Side-chain replacements in a minibinder against a Halococcus stress response protein

The target was a stress response protein from the archaeon Halococcus, or possibly one domain of it, and the binder was an 84-residue minibinder.

Target sequence: MNVVVSIDGSDDAFAVLERAVGRARETGDDLTVALVESALDDATTVADRVRETLSEASLEAAIEHVADDGELVELANGERFDRLVVSGGERTPTGKLSFSRTTEFVLMNANVSVTLAR

Starting binder sequence: SNIIEELKEVFEEAKAEFKKEAAEEGEEDNSEATLKASHKGDVASVIIYFRGALEFLLHVLKSLIGRVREDEKIKELIILIIRQ

The predicted pose of the binder on its target:
Amino acid sequence: MNVVVSIDGSDDAFAVLERAVGRARETGDDLTVALVESALDDATTVADRVRETLSEASLEAAIEHVADDGELVELANGERFDRLVVSGGERTPTGKLSFSRTTEFVLMNANVSVTLAR
Amino acid sequence: SNIIEELKEVFEEAKAEFKKEAAEEGEEDNSEATLKASHKGDVASVIIYFRGALEFLLHVLKSLIGRVREDEKIKELIILIIRQ
């Protein structure tokens, strides 16, 4: 299975990445990490941290940069991928579930299966 | 508990809630959706057959995801949306 996991600057982005990495090691799936540039203050630092995470897990994975949510969905909807992994959202102080802009856009526009991880 | 039965209940309640609110605001809404749900280990999976307004779909998804997040055992939710 070909899986892409997005990194969008949410507080749980690296926890989501680590879960996706662990699943890929268990299943033998091909993993790609997509950095959503418009959602990141410093994509270079994030990319370095992604490389460290992959190295520590001894997993080879492509790292791709997409400009925004639209390019993320275009990448995921392409013939290369079967599944997109995103953050599962956060609860507001009033208890309501709130999604990042990336997660909401993905749920509305992705044609492949979407995994919400925590 | 039976997470699948709870997802089905939340799904129907979310649809009804959206329709009631739309009617109270005088809005026409012809959105429809059906749910198939399954569960294995710490993974829940849903297929949503959907047509209509994206606001309807998002409302339903938020309710389902909210319920899954309350279940301490479920770590992943896999969602496939089939537009009809």
């Amino acid at each position: 299975m070909n899986v892409v996991v997005s990194i969008d600057g949410s507080d749980d982005a690296f926890a989501v990445l680590e879960r996706a990495v662990g699943r890929a090691r268990e299943t033998g799936d091909d993993l790609t990490v997509a950095l959503v540039e418009s959602a990141l203050d410093d994509a270079t630092t994030v990319a370095d941290r992604v490389r460290e995470t992959l190295s520590e897990a001894s997993l080879e994975a492509a790292i791709e940069h997409v400009a925004d949510d639209g390019e993320l969905v275009e990448l995921a909807n392409g013939e290369r991928f079967d599944r997109l992994v995103v953050s599962g959202g956060e609860r507001t102080p009033t208890g309501k579930l709130s999604f990042s802009r990336t997660t909401e856009f993905v749920l509305m526009n992705a044609n492949v299966s979407v995994t919400l991880a925590r | 508990s039976n997470i699948i039965e709870e997802l089905k209940e939340v799904f129907e309640e979310a649809k009804a809630e959206f329709k009631k609110e739309a009617a109270e605001e005088g809005e026409e809404d012809n959105s429809e959706a059906t749910l198939k749900a399954s569960h294995k280990g710490d993974v829940a999976s849903v297929i949503i057959y959907f047509r209509g307004a994206l606001e309807f779909l998002l409302h339903v998804l938020k309710s389902l995801i909210g319920r899954v997040r309350e279940d301490e055992k479920i770590k992943e939710l896999i969602i496939l949306i089939i537009r009809q």

The site centred on a target strand running from S113 to A117, followed by R118. It also took in the target's helical residues E104, L107 and M108, a patch formed by G88, G89, R91, L97 and F99, and the basic pair R19 and R23. In the starting design, the binder's third strand paired with the target strand, its second helix lay across the surface from M108 to R91, and the loop between them passed R118.

All structures and binding effects described here were predicted, and none was measured. Each design was made from the best design so far and compared with it, and every replacement was in the binder.

1. With K75L, in the binder's loop, the design ranked about the same as the start. Lysine had rested against target R19 and formed a backbone hydrogen bond with target R118, and leucine did both as well. Either residue offers a stretch of hydrocarbon that can lie along an arginine. The starting design was kept.

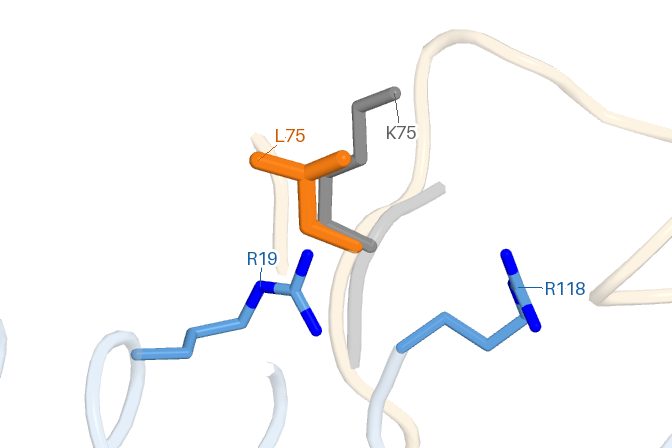
Binder replacement K75L beside target R19 and R118, with the old side chain in gray, the new one in orange and the target's residues in blue. In every panel, a dashed line is a polar contact in that particular model; a bond that most other predictions lack is treated as absent in the text.

2. L77I, in the third strand, left predicted affinity essentially unchanged. The main-chain hydrogen bond to target L116 persisted, and isoleucine added packing against that same residue. Side chains branched at the beta carbon generally suit strands, but neither this nor the added contact brought a clear benefit, so L77 stayed.

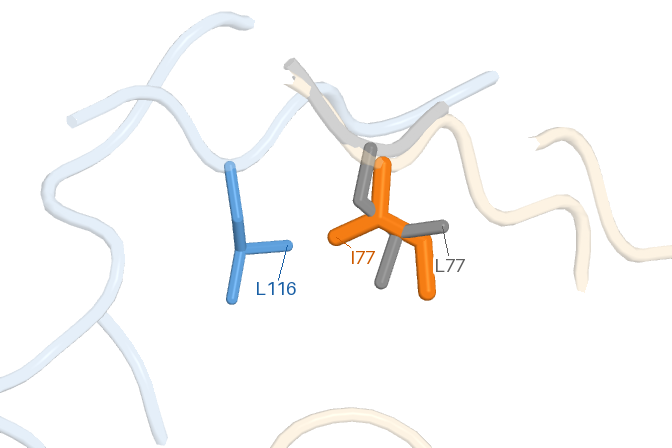
Binder replacement L77I next to target L116.

3. The design carrying I79V, further along that strand, ranked level with the start. Valine, shorter by a carbon, preserved the backbone pairing with target V114 but no longer reached target L116. That side-chain contact appeared to count for little here. The replacement was not carried forward.

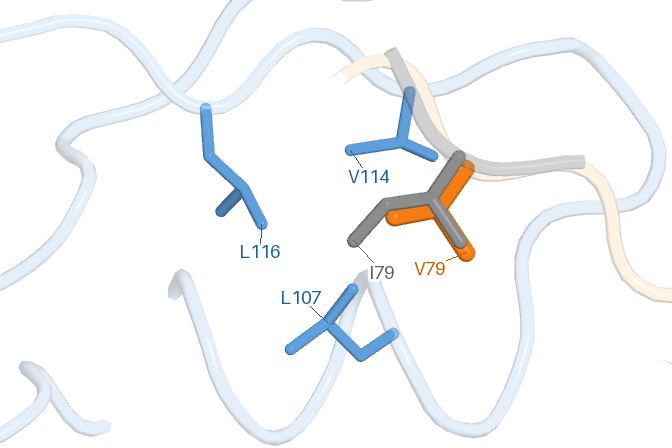
I79V in the binder, with target L107, V114 and L116.

4. Predicted affinity increased with L54N, in the second helix. Both leucine and asparagine lay against target M108, so the contacts did not explain the gain. One possibility was that the position was partly exposed to water, where a compact polar group would be more comfortable than leucine. This became the best design so far.

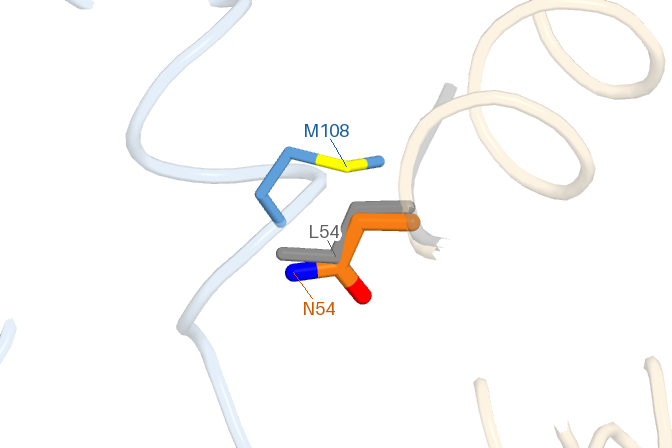
Binder replacement L54N beside target M108.

5. N54H, at the same position, made no appreciable difference to the ranking. The histidine ring sat against target M108 as the asparagine amide had, suggesting that the spot could accommodate polar side chains of different shapes. N54 was retained.

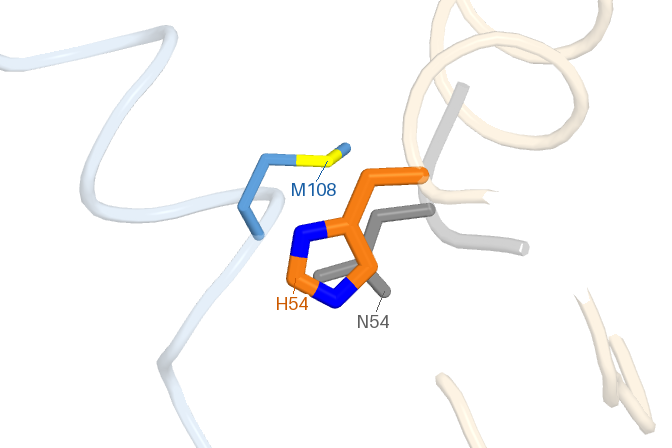
N54H in the binder, shown with target M108.

6. L61P and R67L together, both in the second helix, ranked far lower. Binder L61 had been in contact with target L107, whereas R67 had no lasting contact with the target. The new design could not be placed reliably on the target, so its contacts were unknown. Proline lacks the backbone amide hydrogen that a helix needs, which made L61P the likelier cause, although the replacements were not tested apart. Both were dropped.

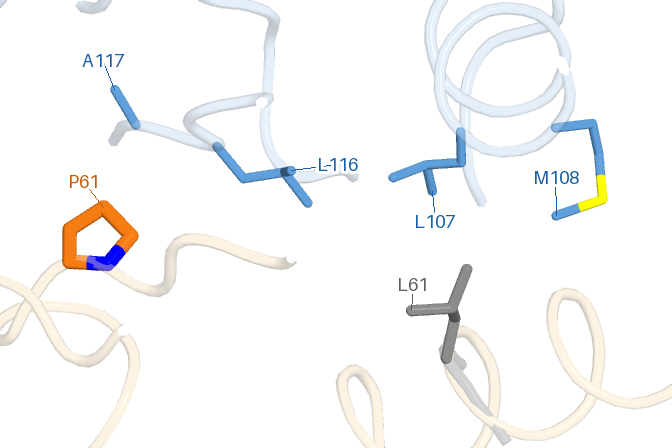
Binder replacement L61P, overlaid on the earlier design's pose, with target L107, M108, L116 and A117.

7. Combining N54Q in the helix with L77V in the strand gave a design that was inferior by the score. Glutamine only grazed target M108, against which asparagine had packed, while valine maintained the backbone bond to target L116. Elsewhere, binder R69 came against target R118 and binder I78 against target R83. The looser fit at M108 or the smaller strand residue could have been responsible, and neither replacement was kept.

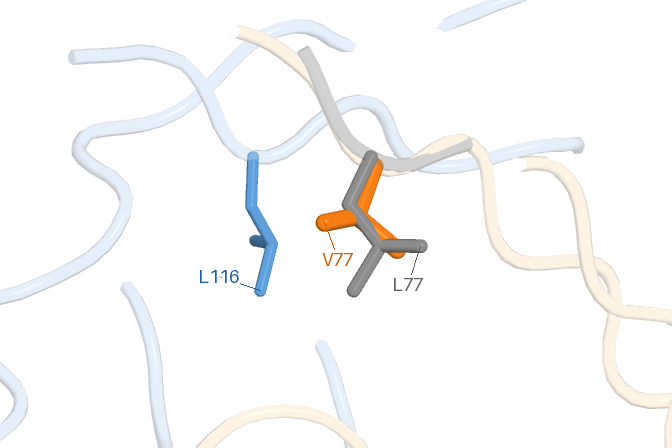
L77V in the binder, next to target L116.

8. L80E, in the third strand, produced no real change in predicted affinity. Leucine had made only glancing contact with target N111, V112 and S113, and glutamate had no consistent partner. A salt bridge also appeared between binder D42 and target R19. Position 80 seemed peripheral to the interface, and it remained leucine.

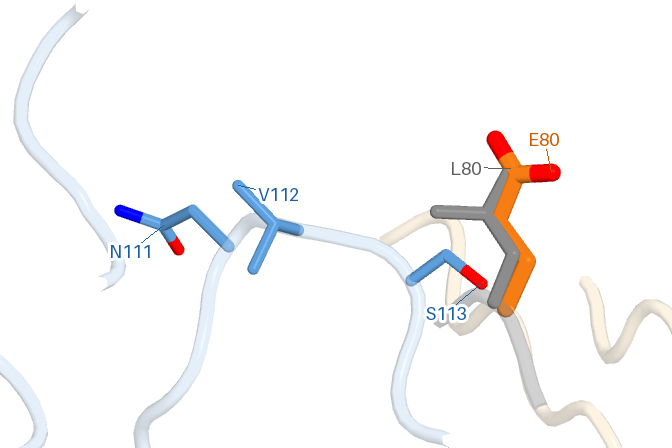
Binder replacement L80E near target N111, V112 and S113.

9. With L61M, in the second helix, predicted affinity decreased. Methionine met target L107 just as leucine had, and binder R69 gained contact with target R118, so no lost contact accounted for the result. Branched leucine may have fitted this hydrophobic surface better than the more flexible methionine, which gives up more freedom when held in place. L61 was retained.

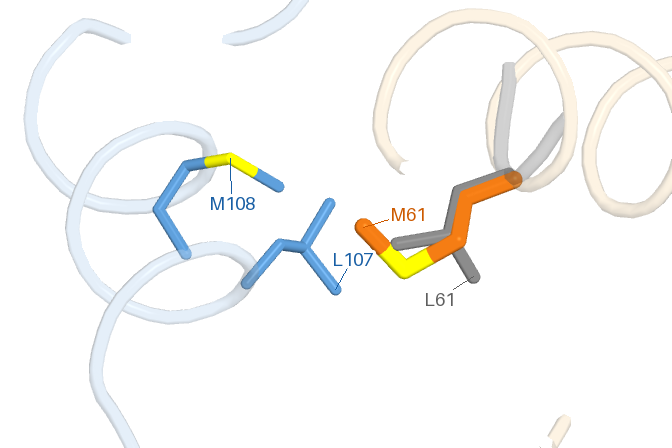
L61M in the binder, with target L107 and M108.

10. The loop replacement D71A was about equal by the score to the best design so far. This residue hydrogen-bonded to target R118 through its backbone, which alanine could do as readily as aspartate. The carboxylate therefore appeared dispensable, but removing it offered no advantage and D71 stayed.

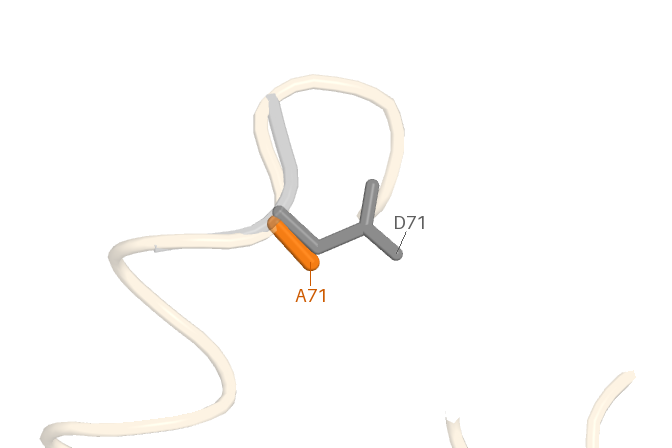
Binder replacement D71A, with no target residue near enough to be drawn.

11. R69I, near the end of the second helix, ranked higher. Arginine had donated hydrogen bonds to the backbone of target G88 and G89, but it also held a positive charge close to target R118. Isoleucine gave up the bonds to the glycines, settled against target R91 and L97, and kept the backbone hydrogen bond to R118. Relief of repulsion, together with nonpolar packing, probably outweighed the lost bonds. In the new model, binder K75 lay near the like charge of target R19. R69I was carried forward alongside L54N.

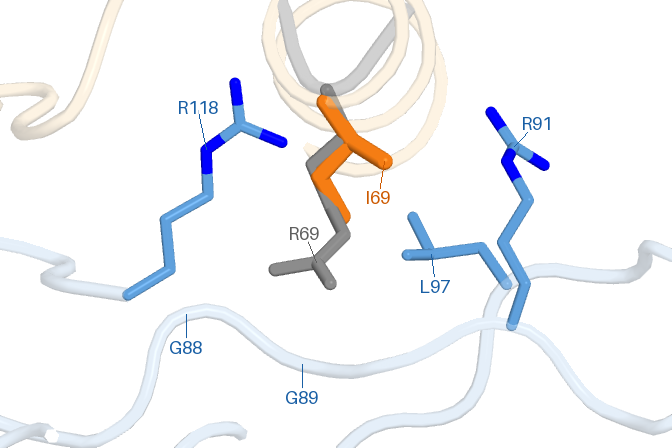
Binder replacement R69I among target G88, G89, R91, L97 and R118.

12. The ranking hardly moved with E72D, in the loop. Glutamate and aspartate each just brushed target R118. Shortening a side chain so lightly engaged, while preserving its charge, apparently altered little, and E72 was kept.

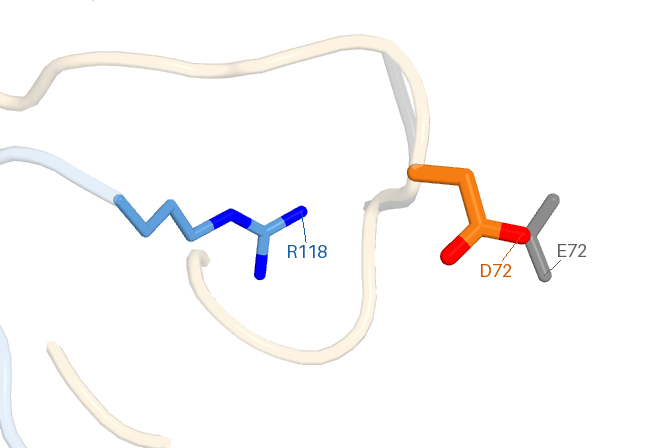
E72D in the binder, beside target R118.

13. I74E in the loop and E76D in the third strand together decreased predicted affinity. Position 74 kept its backbone bond to target R118. Like glutamate, D76 lay against target R19, T115 and A117 and paired with R23, and it added a salt bridge to R19. Binder D42 also bridged to R19, and binder R83 bonded to the backbone of target L107. Binder K75 was no longer close to the charge of R19, but it lost its main-chain hydrogen bond with R118. That loss, or the cost of drawing charged groups out of water, may have outweighed the new bridges. Neither replacement could be singled out, and both were discarded.

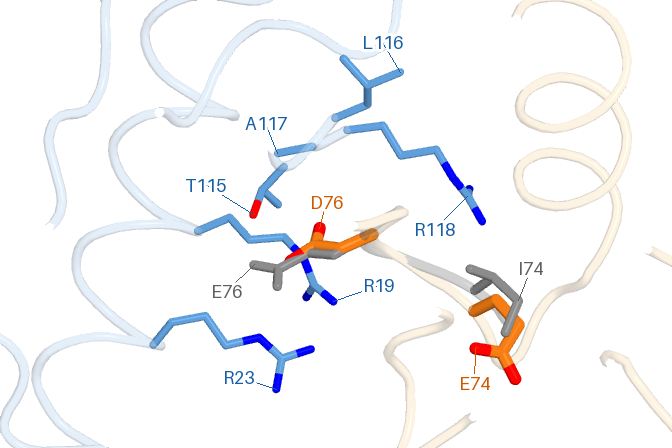
Binder replacements E76D and I74E with target R19, R23, T115, L116, A117 and R118.

14. The design with I81V, in the third strand, ranked lower. Isoleucine had touched target L107 lightly, and valine made no persistent target contact. Meanwhile, binder R83 gained a hydrogen bond to the backbone of target A110, and the charges of binder K75 and target R19 were no longer close. So faint a lost contact was a thin explanation, and the extra carbon may also have supported the binder's own fold. I81 remained.

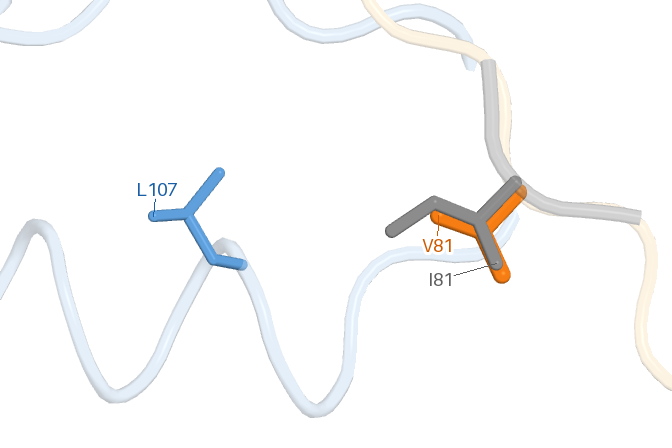
I81V in the binder, shown with target L107.

15. N54D, in the second helix, left predicted affinity about where it was. In the best design so far, asparagine only skimmed target M108, and aspartate sat more fully against it. Together, the closer contact and the negative charge made no evident difference, which again suggested some tolerance among polar residues here. N54 was kept.

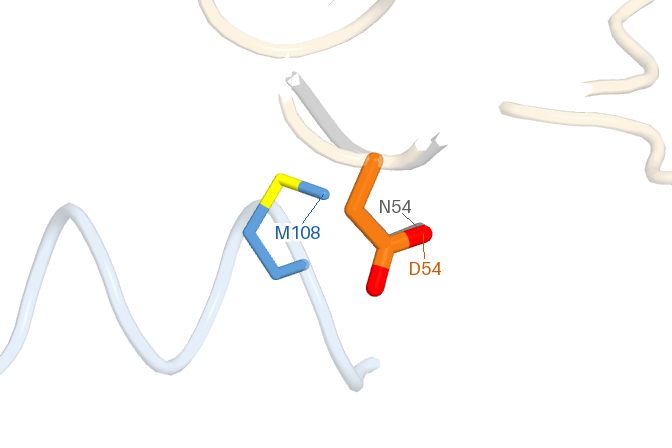
Binder replacement N54D next to target M108.

16. K75L, now made in the binder containing N54 and I69, was superior by the score. Leucine preserved both the packing against target R19 and the backbone bond with target R118, while removing a positive charge that lay close to R19. That charge proximity had been absent in design 1, which could explain why the same replacement had been neutral there. The effect of a replacement can depend on the sequence around it. L75 joined the best design so far.

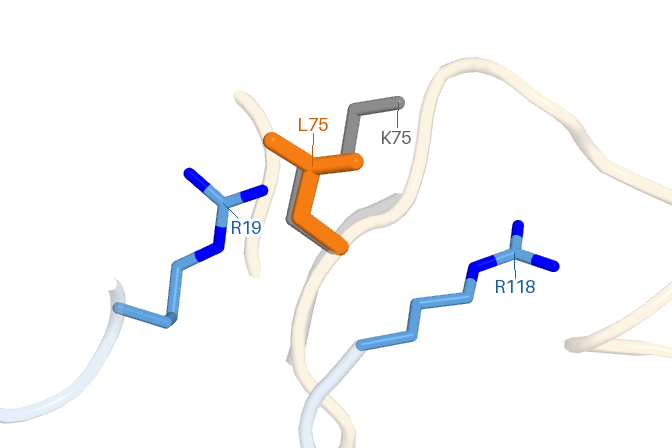
K75L in the binder, with target R19 and R118.

17. I4V in the first helix, paired with I65Y in the second, increased predicted affinity. Position 4 had no sustained target contact before or after. Binder I65 had lain against target L97, F99 and L116, and tyrosine kept L97 and L116 while exchanging F99 for G88. Binder L61 gained packing against target L107, and binder I69 against target R118. In return, binder L75 lost its backbone bond with R118, and binder E76 ceased packing against target R23 and A117, though its salt bridge to R23 survived. An aromatic ring can cover the flat backbone exposed at a glycine, making tyrosine a plausible contributor, but its effect was not separated from that of I4V. Both were kept.

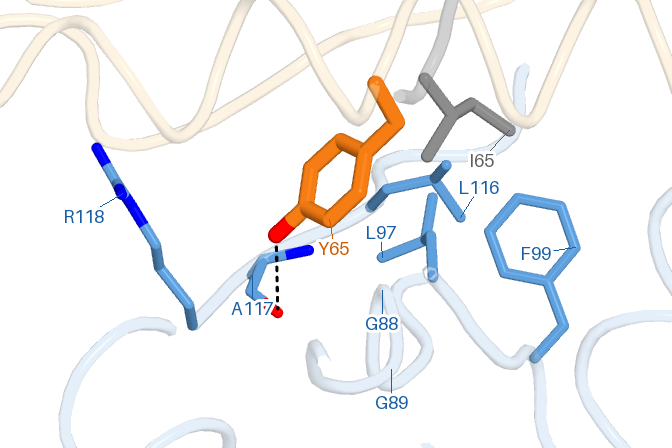
Binder replacement I65Y among target G88, G89, L97, F99, L116, A117 and R118.

Design 17 was the best overall. It carried I4V, L54N, I65Y, R69I and K75L, ranked far higher than the start, and had a confidently predicted interface.

Final binder sequence: SNIVEELKEVFEEAKAEFKKEAAEEGEEDNSEATLKASHKGDVASVIIYFRGANEFLLHVLKSLYGRVIEDEKILELIILIIRQ

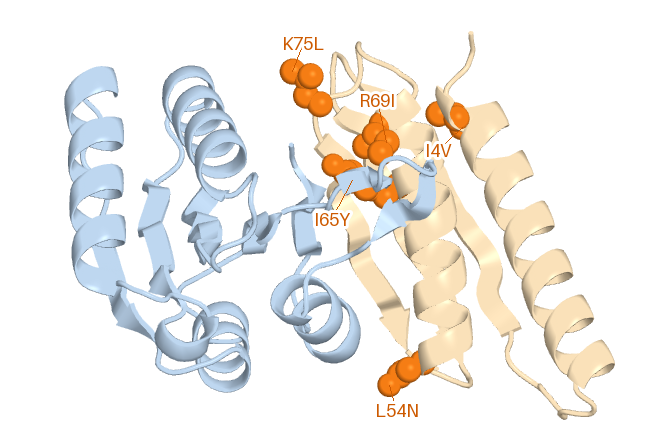
The whole final complex, with the target in pale blue, the binder in pale orange and the side chains that differ from the start as orange spheres.

Against this target, the predictions favored a paired strand beside a largely hydrophobic helix face. Binder L77 and I79 held target L116 and V114 through backbone bonds, and each tolerated a conservative replacement made alone, while position 81 did better with isoleucine than valine. On the helix, binder L57 and L58 covered target M108, and L61, preferred over methionine, met target F99 and L107. The best design placed tyrosine at 65, tested only together with V4, against target G88, L97 and L116. At position 54, asparagine outranked leucine, and histidine or aspartate served about as well.

Around the target's arginines, the predictions favored nonpolar side chains at binder positions 69 and 75 over positive charges close to target R118 and R19. The best design retained salt bridges from binder D42 and E76 to target R23, from binder E70 to target R91, and from binder K62 to target E104, but the designs that added acidic residues ranked no higher. The predictions argued against like charges facing each other, against the pairs I74E with E76D and N54Q with L77V, and most strongly against the pair that put a proline in the interface helix.